# Fitting a minibinder's strands to a helical surface

A phenylalanine projects from a helix of the target, a putative pterin-4-alpha-carbinolamine dehydratase, and side chains from three strands of a 92-residue minibinder gather around its ring.

Target sequence: MAVEPLSAKEIEDRLAELPGWSLDGDRLTRTYRLPSHFAATALVVHVARIQDELDHHSDLTLGYHTVSLSVHTHSAGGTVTEKDFELARRVEDIAPGHGPH

Starting binder: ENEIKVDEEEVLKKALEKMEKYLKEFGGKSSHAYHDPLNDDTNFAVIIIPKNKKFTLATVLLGKKGTDLIQFYEILAEREGDNFKILSFRRL

Modelled complex:
Amino acid sequence: MAVEPLSAKEIEDRLAELPGWSLDGDRLTRTYRLPSHFAATALVVHVARIQDELDHHSDLTLGYHTVSLSVHTHSAGGTVTEKDFELARRVEDIAPGHGPH
Amino acid sequence: ENEIKVDEEEVLKKALEKMEKYLKEFGGKSSHAYHDPLNDDTNFAVIIIPKNKKFTLATVLLGKKGTDLIQFYEILAEREGDNFKILSFRRL
Repeated sequence: MAVEPLSAKEIEDRLAELPGWSLDGDRLTRTYRLPSHFAATALVVHVARIQDELDHHSDLTLGYHTVSLSVHTHSAGGTVTEKDFELARRVEDIAPGHGPH
Repeated sequence: ENEIKVDEEEVLKKALEKMEKYLKEFGGKSSHAYHDPLNDDTNFAVIIIPKNKKFTLATVLLGKKGTDLIQFYEILAEREGDNFKILSFRRL
């Protein structure tokens, strides 16, 4: 499904509802801090399954106590779309079960 | 040699307890994960993903503390009202 890039205003409005997420260039970014490497690993696995369910993927980085996401829509010229926000919202919904700080 | 030695019946039992708790808390409609160590030496997490009204997939992660060992199990379950019927339980 083709999606259109979001305007700056549209991005601003959506980011207001996702504290912790930021626009960094043409990507949405979020870093979660977890109480352990095991918890960070579990979050990565959970996010990966959500991404496959949505058929929309991000750059995921597993650090020792962190998980970082960098999300954009390649088919829209590498910009931010509603699909990026759908993924961000789903990740925000499941992250609390893993105990982020 | 490079695996976490566990009683797999205990692993399944703990996962099922969390899956039933999940039904009470979320009604089987959203994804959720629980963390609850199996014992002093072994971390446990279960990731619960409803696939549709009938089927739910759960992924269990075990981690041996102080090592880089991580072990996975997959549970496929069929929802029957307020309970799950386990269709398969396997180590990945």

That residue is target Phe38, and its helix continues through Ala42 and Val45 to the more polar His46 and Arg49. All structures and binding outcomes here are computer predictions, not measurements. Every edit is to the binder, and each variant is compared with the baseline, the best design so far.

## The Arg49 end and strand 3

The first variant carries Ile49Met, on strand 2, where the isoleucine rests against target Arg49. It comes out far ahead in the prediction and becomes the baseline. Methionine keeps that contact and adds target Ile50, probably because its longer, flexible chain reaches more nonpolar surface.

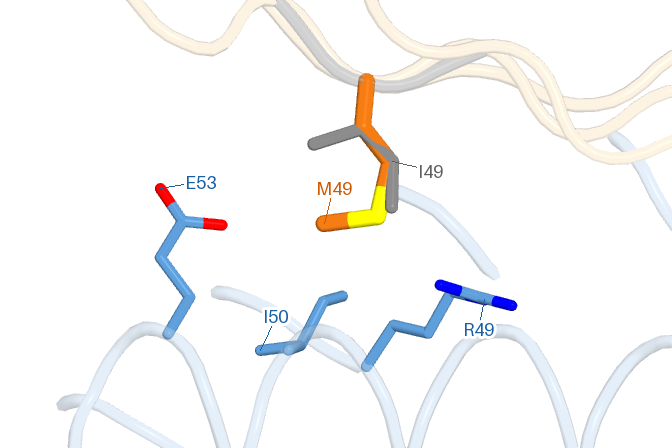
Ile49Met, with the old side chain gray, the new one orange, and target Arg49, Ile50 and Glu53 blue. Throughout, dashed lines are the polar contacts of just the one model drawn; the text goes by what most predictions agree on, which may be fewer bonds.

Thr56Tyr changes a strand 3 residue with no lasting hold on the target. The edit is predicted to boost binding and is kept. Tyrosine has no regular target partner either, so the contacts do not explain the gain.

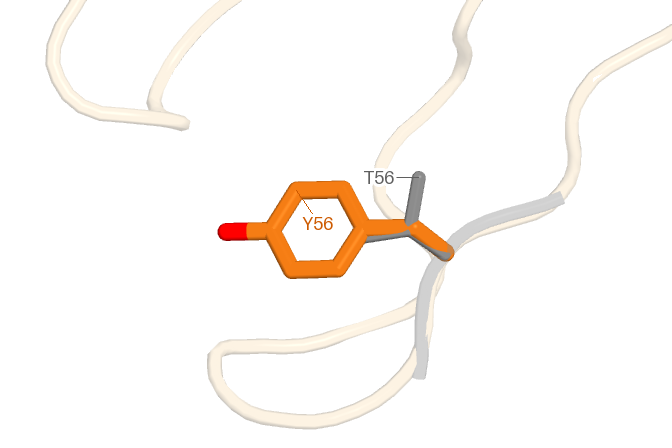
Thr56Tyr, with no target residue near enough to draw.

## Across the strands

The next variant combines His35Gln, Ala45Trp, Leu61Met and the reversion Met49Ile. Binder His35 touches target Phe38, Ala39 and His98, hydrogen bonding to the last. Ala45 meets target Phe38, Leu61 covers target Phe38, Thr41 and Ala42, and Met49 lies against target Arg49 and Ile50. The combination falls far behind in the prediction and is dropped. No reliable binding geometry emerges. Crowding by tryptophan and loss of the earlier methionine gain may both contribute, but their effects cannot be separated.

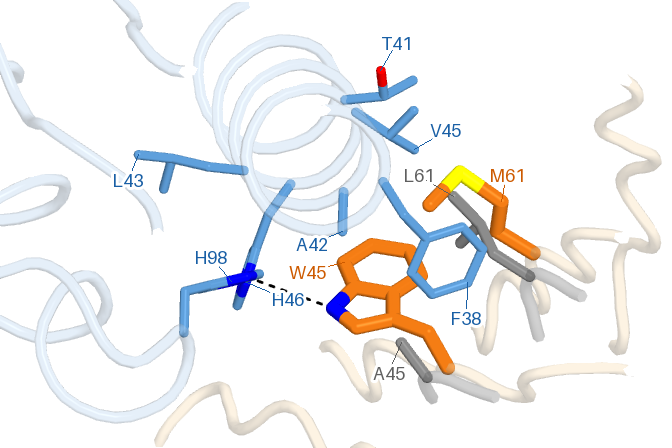
Leu61Met and Ala45Trp among target residues including Phe38, Ala42, Val45 and His98.

Leu62Pro replaces a strand 3 residue that only grazes target Phe38. The variant is expected to be a much weaker binder, and leucine stays. Its placement on the target is uncertain. Proline lacks a backbone amide hydrogen and may disrupt the strand carrying binder Leu61.

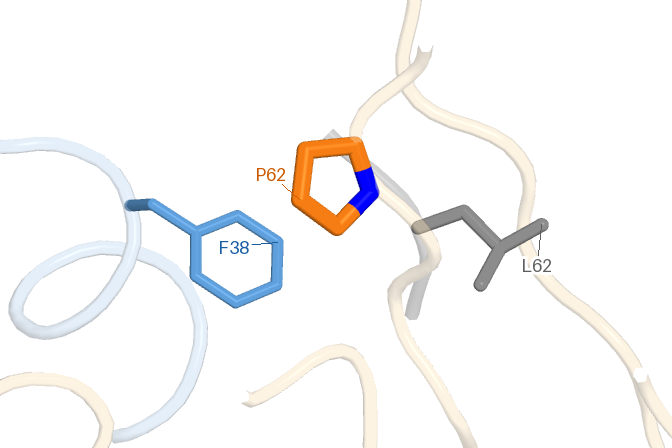
Leu62Pro laid onto the baseline's pose, beside target Phe38.

Leu76Glu puts a charge on strand 4, where leucine makes no consistent target contact. It underperforms in silico and is set aside. The new glutamate also stays off the target, although binder Glu74 gains a salt bridge with target Arg49. Lost leucine packing within the binder might outweigh that gain, but the contacts leave the cause open.

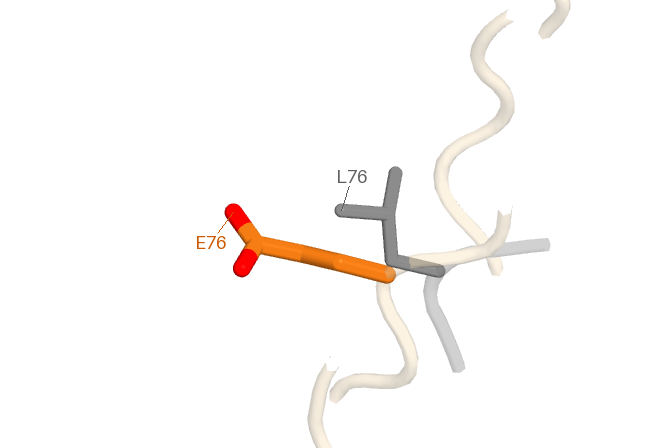
Leu76Glu, with no target residue within drawing range.

On the same strand, Phe72Met replaces a ring that sits against target Val45. The edit is computed to be unfavorable and is not kept. Methionine only brushes target Arg49, while binder Leu61 picks up target Val45 and binder Ile70 picks up target Phe38. These additions apparently cannot replace the broad, rigid ring.

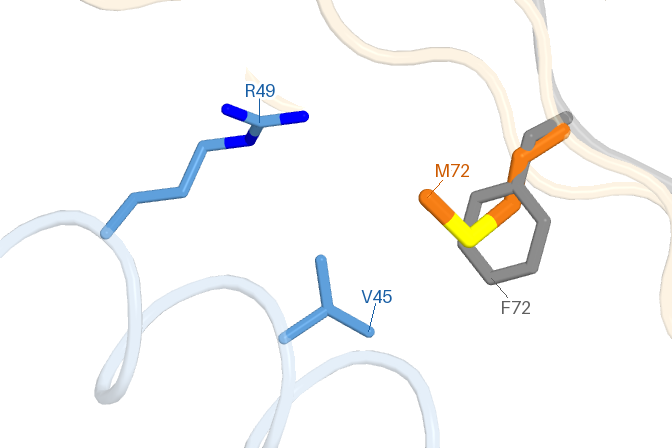
Phe72Met beside target Val45 and Arg49.

## Strands 2 and 3 along the helix

Phe44Pro alters a strand 2 residue in marginal contact with target Phe38. It is predicted to diminish binding sharply, so the baseline stands. The binder has no well-defined position on the target, plausibly because proline disturbs the backbone between its Asn43 and Ala45, which both meet the target ring.

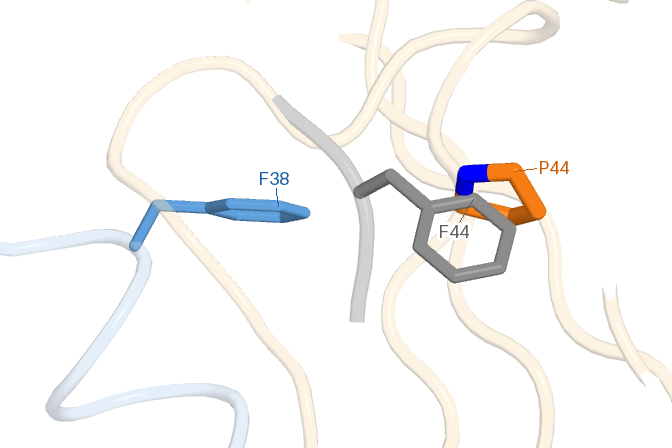
Phe44Pro near target Phe38.

Next door, Asn43Ile makes a polar neighbor of target Phe38 hydrophobic. This variant underperforms heavily in silico and is discarded. With no dependable model of the complex, the cause is unclear, though a side chain that branches close to the backbone may fit poorly here.

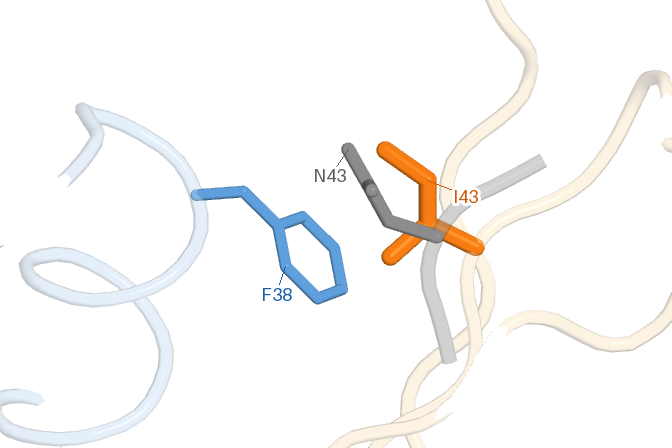
Asn43Ile next to target Phe38.

Thr59Gly removes the strand 3 side chain at a position that hydrogen bonds to target Arg49. The result lands far behind in the prediction, and threonine is retained. The variant cannot be placed with confidence. Glycine offers no hydroxyl and tends to destabilize strands, and either could matter.

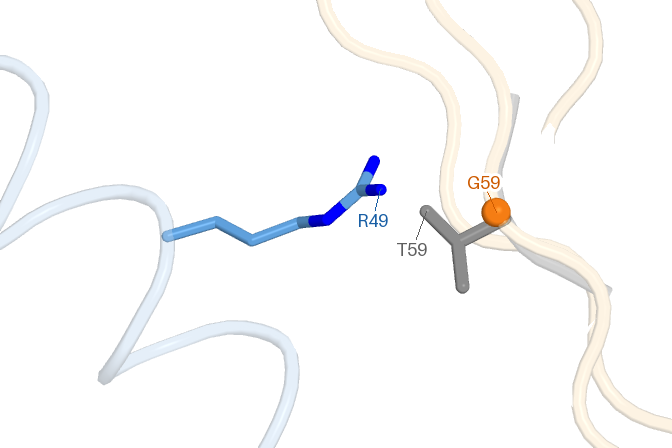
Thr59Gly with target Arg49.

Leu62Trp enlarges the leucine at the fringe of target Phe38. It is computed to be strongly unfavorable and is rejected. Tryptophan still only skims that ring, which gains a contact with binder Ile70 but loses the one with binder His35. Together with the proline result, this suggests that Leu62 helps position the residues that form the interface.

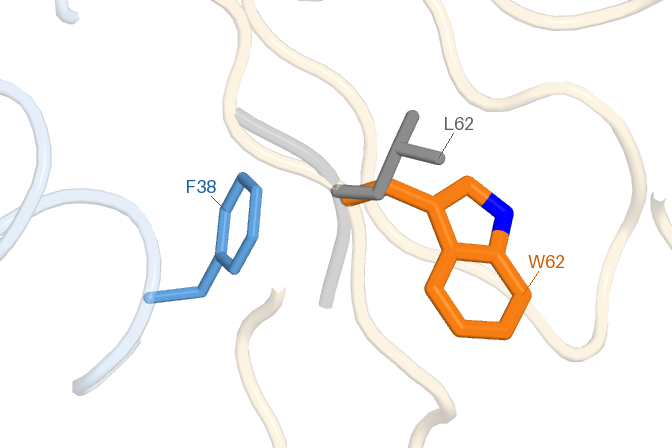
Leu62Trp near target Phe38.

Asn43Tyr offers target Phe38 an aromatic neighbor in place of the asparagine touching it. A much weaker binder is expected, and asparagine remains. Tyrosine still contacts the ring, so no lost contact explains the drop. As isoleucine also fares poorly, the position may need asparagine's compact, polar shape.

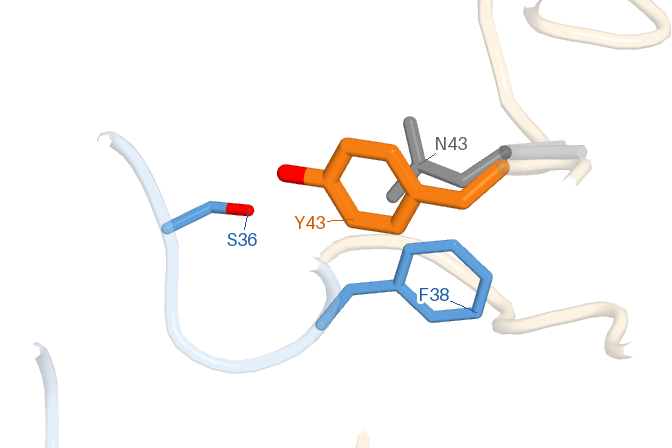
Asn43Tyr with target Ser36 and Phe38.

## The surface around Phe38, Ala42 and His98

His32Thr, His35Tyr, Asn52Asp and Ile75Leu arrive together. Binder His32 lightly brushes target His46 and Gly97, while His35 touches target Phe38 and Ala39 and hydrogen bonds to target His98. Asn52 and Ile75 have no regular target partners. The variant outperforms the baseline in silico, and all four edits carry forward.

Binder Thr32 now grazes only target His46, and Asp52 and Leu75 remain out of steady contact. Tyr35 keeps the histidine's partners and hydrogen bond and adds target Ala42. Elsewhere, binder Met49, Leu57 and Asp68 gain contacts with target Glu53, Arg49 and His37, respectively. The larger ring may fill its space better, but no single edit can take the credit.

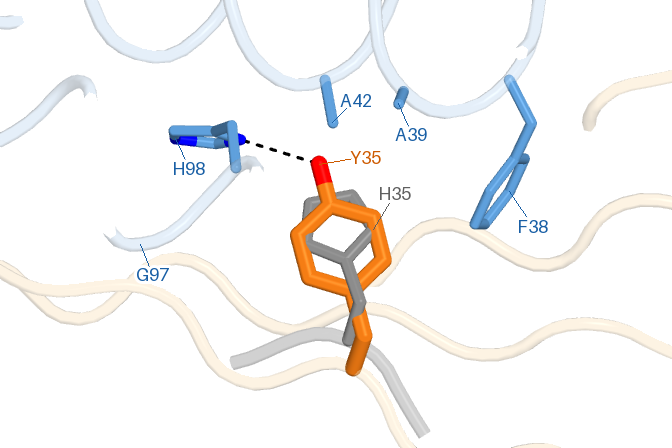
His35Tyr among target Phe38, Ala39, Ala42, Gly97 and His98.

Another variant joins Ala33Leu, Tyr35Ile, Ala45Leu and Phe72Asn. Binder Ala33 touches target His98, Tyr35 spans target Phe38, Ala39, Ala42 and His98, Ala45 meets target Phe38, and Phe72 covers target Val45. The set is predicted to diminish binding greatly and is dropped. No trustworthy arrangement is found. The leucines may crowd close-fitting spots while the loss of two rings leaves gaps.

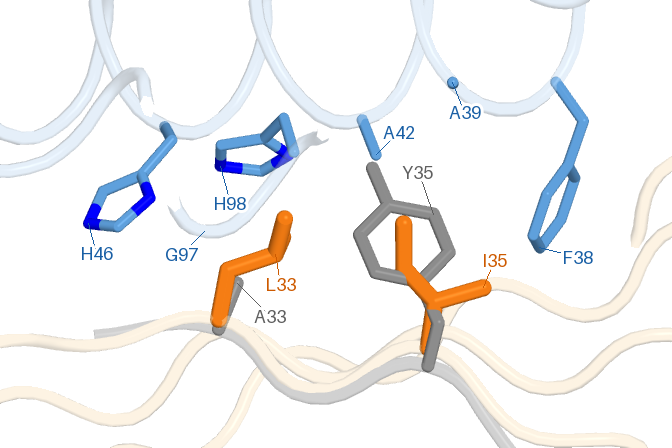
Tyr35Ile and Ala33Leu laid onto the baseline's pose, with target residues including Phe38, Ala42, His46 and His98.

Phe44Met, Ala45Leu, Leu61Asp and Asp68Leu are also made together. Binder Phe44 skims target Phe38, Ala45 rests on it, and Leu61 covers it along with target Thr41 and Ala42. Asp68, in a binder loop, touches target His37 and Tyr64 and hydrogen bonds to the latter. The variant comes out far behind in the prediction, leaving the baseline unchanged. Its bound position is unresolved. Burying aspartate against a largely nonpolar patch is a likely cost, though the other edits may share the blame.

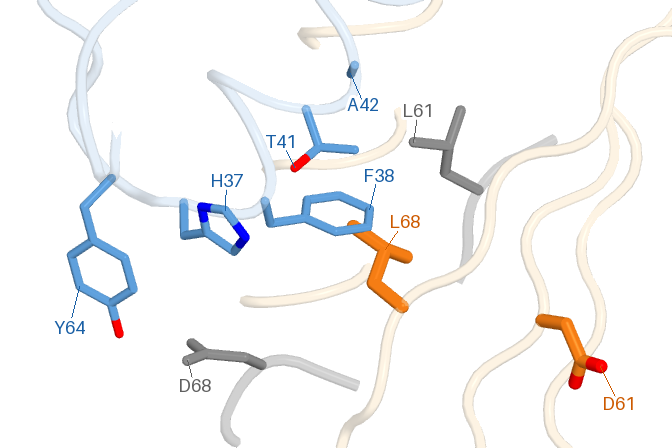
Leu61Asp and Asp68Leu laid onto the baseline's pose, with target His37, Phe38, Thr41, Ala42 and Tyr64.

Tyr35Gln, made alone, replaces the ring that contacts target Phe38, Ala39 and Ala42 and hydrogen bonds to target His98. It is computed to be highly unfavorable, and tyrosine stays. No convincing complex results. Glutamine can also form hydrogen bonds, so the flat aromatic surface shared by histidine and tyrosine is probably what it lacks.

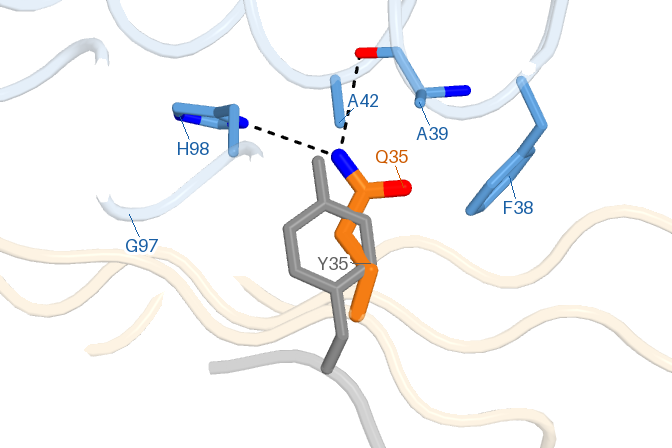
Tyr35Gln with target Phe38, Ala39, Ala42, Gly97 and His98.

Leu61Ile moves the branch point of the side chain lying over target Phe38, Thr41 and Ala42. The variant underperforms by a wide margin in silico and is not adopted. Isoleucine trades target Thr41 for Val45, and binder Met49, Leu57 and Asp68 lose their respective contacts with target Glu53, Arg49 and His37. A small central change in shape seems to shift the fit at both ends.

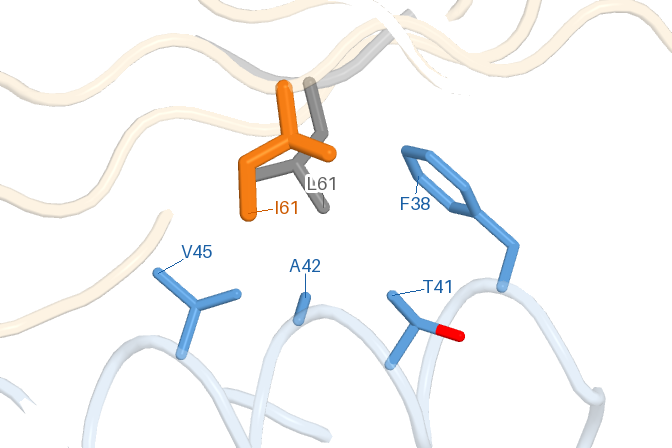
Leu61Ile against target Phe38, Thr41, Ala42 and Val45.

## The whole interface

The best design carries His32Thr, His35Tyr, Ile49Met, Asn52Asp, Thr56Tyr and Ile75Leu. It is expected to be a much stronger binder than the start, and its interface is modelled with confidence.

Final binder: ENEIKVDEEEVLKKALEKMEKYLKEFGGKSSTAYYDPLNDDTNFAVIIMPKDKKFYLATVLLGKKGTDLIQFYELLAEREGDNFKILSFRRL

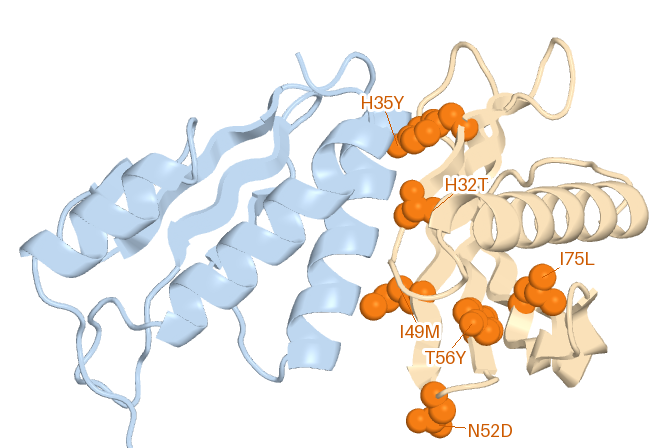
The final complex, with the target pale blue, the binder pale orange and side chains that differ from the start as orange spheres.

The predictions favor a binder that surrounds target Phe38 with an aromatic, hydrogen-bonding residue at 35, asparagine at 43 and leucine at 61. Alanine appears to suit binder positions 33 and 45, although larger residues there are tested only in combinations.

Farther along the helix, they favor phenylalanine at 72 against target Val45, threonine at 59 bonding to target Arg49, and methionine at 49 reaching target Ile50. Binder Ser31 and Asp68 supply hydrogen bonds to target His46 and Tyr64, and binder Ile47 lies along the helix, but none is tested alone. Tyrosine at 56 is favored without a steady target contact.

The predictions argue against proline at binder positions 44 and 62, tryptophan at 62, glycine at 59, glutamate at 76, and removing the rings at 35 or 72. Near target Phe38, shape appears to count for more than hydrophobicity: isoleucine or tyrosine at 43, and even isoleucine for leucine at 61, carry large predicted costs.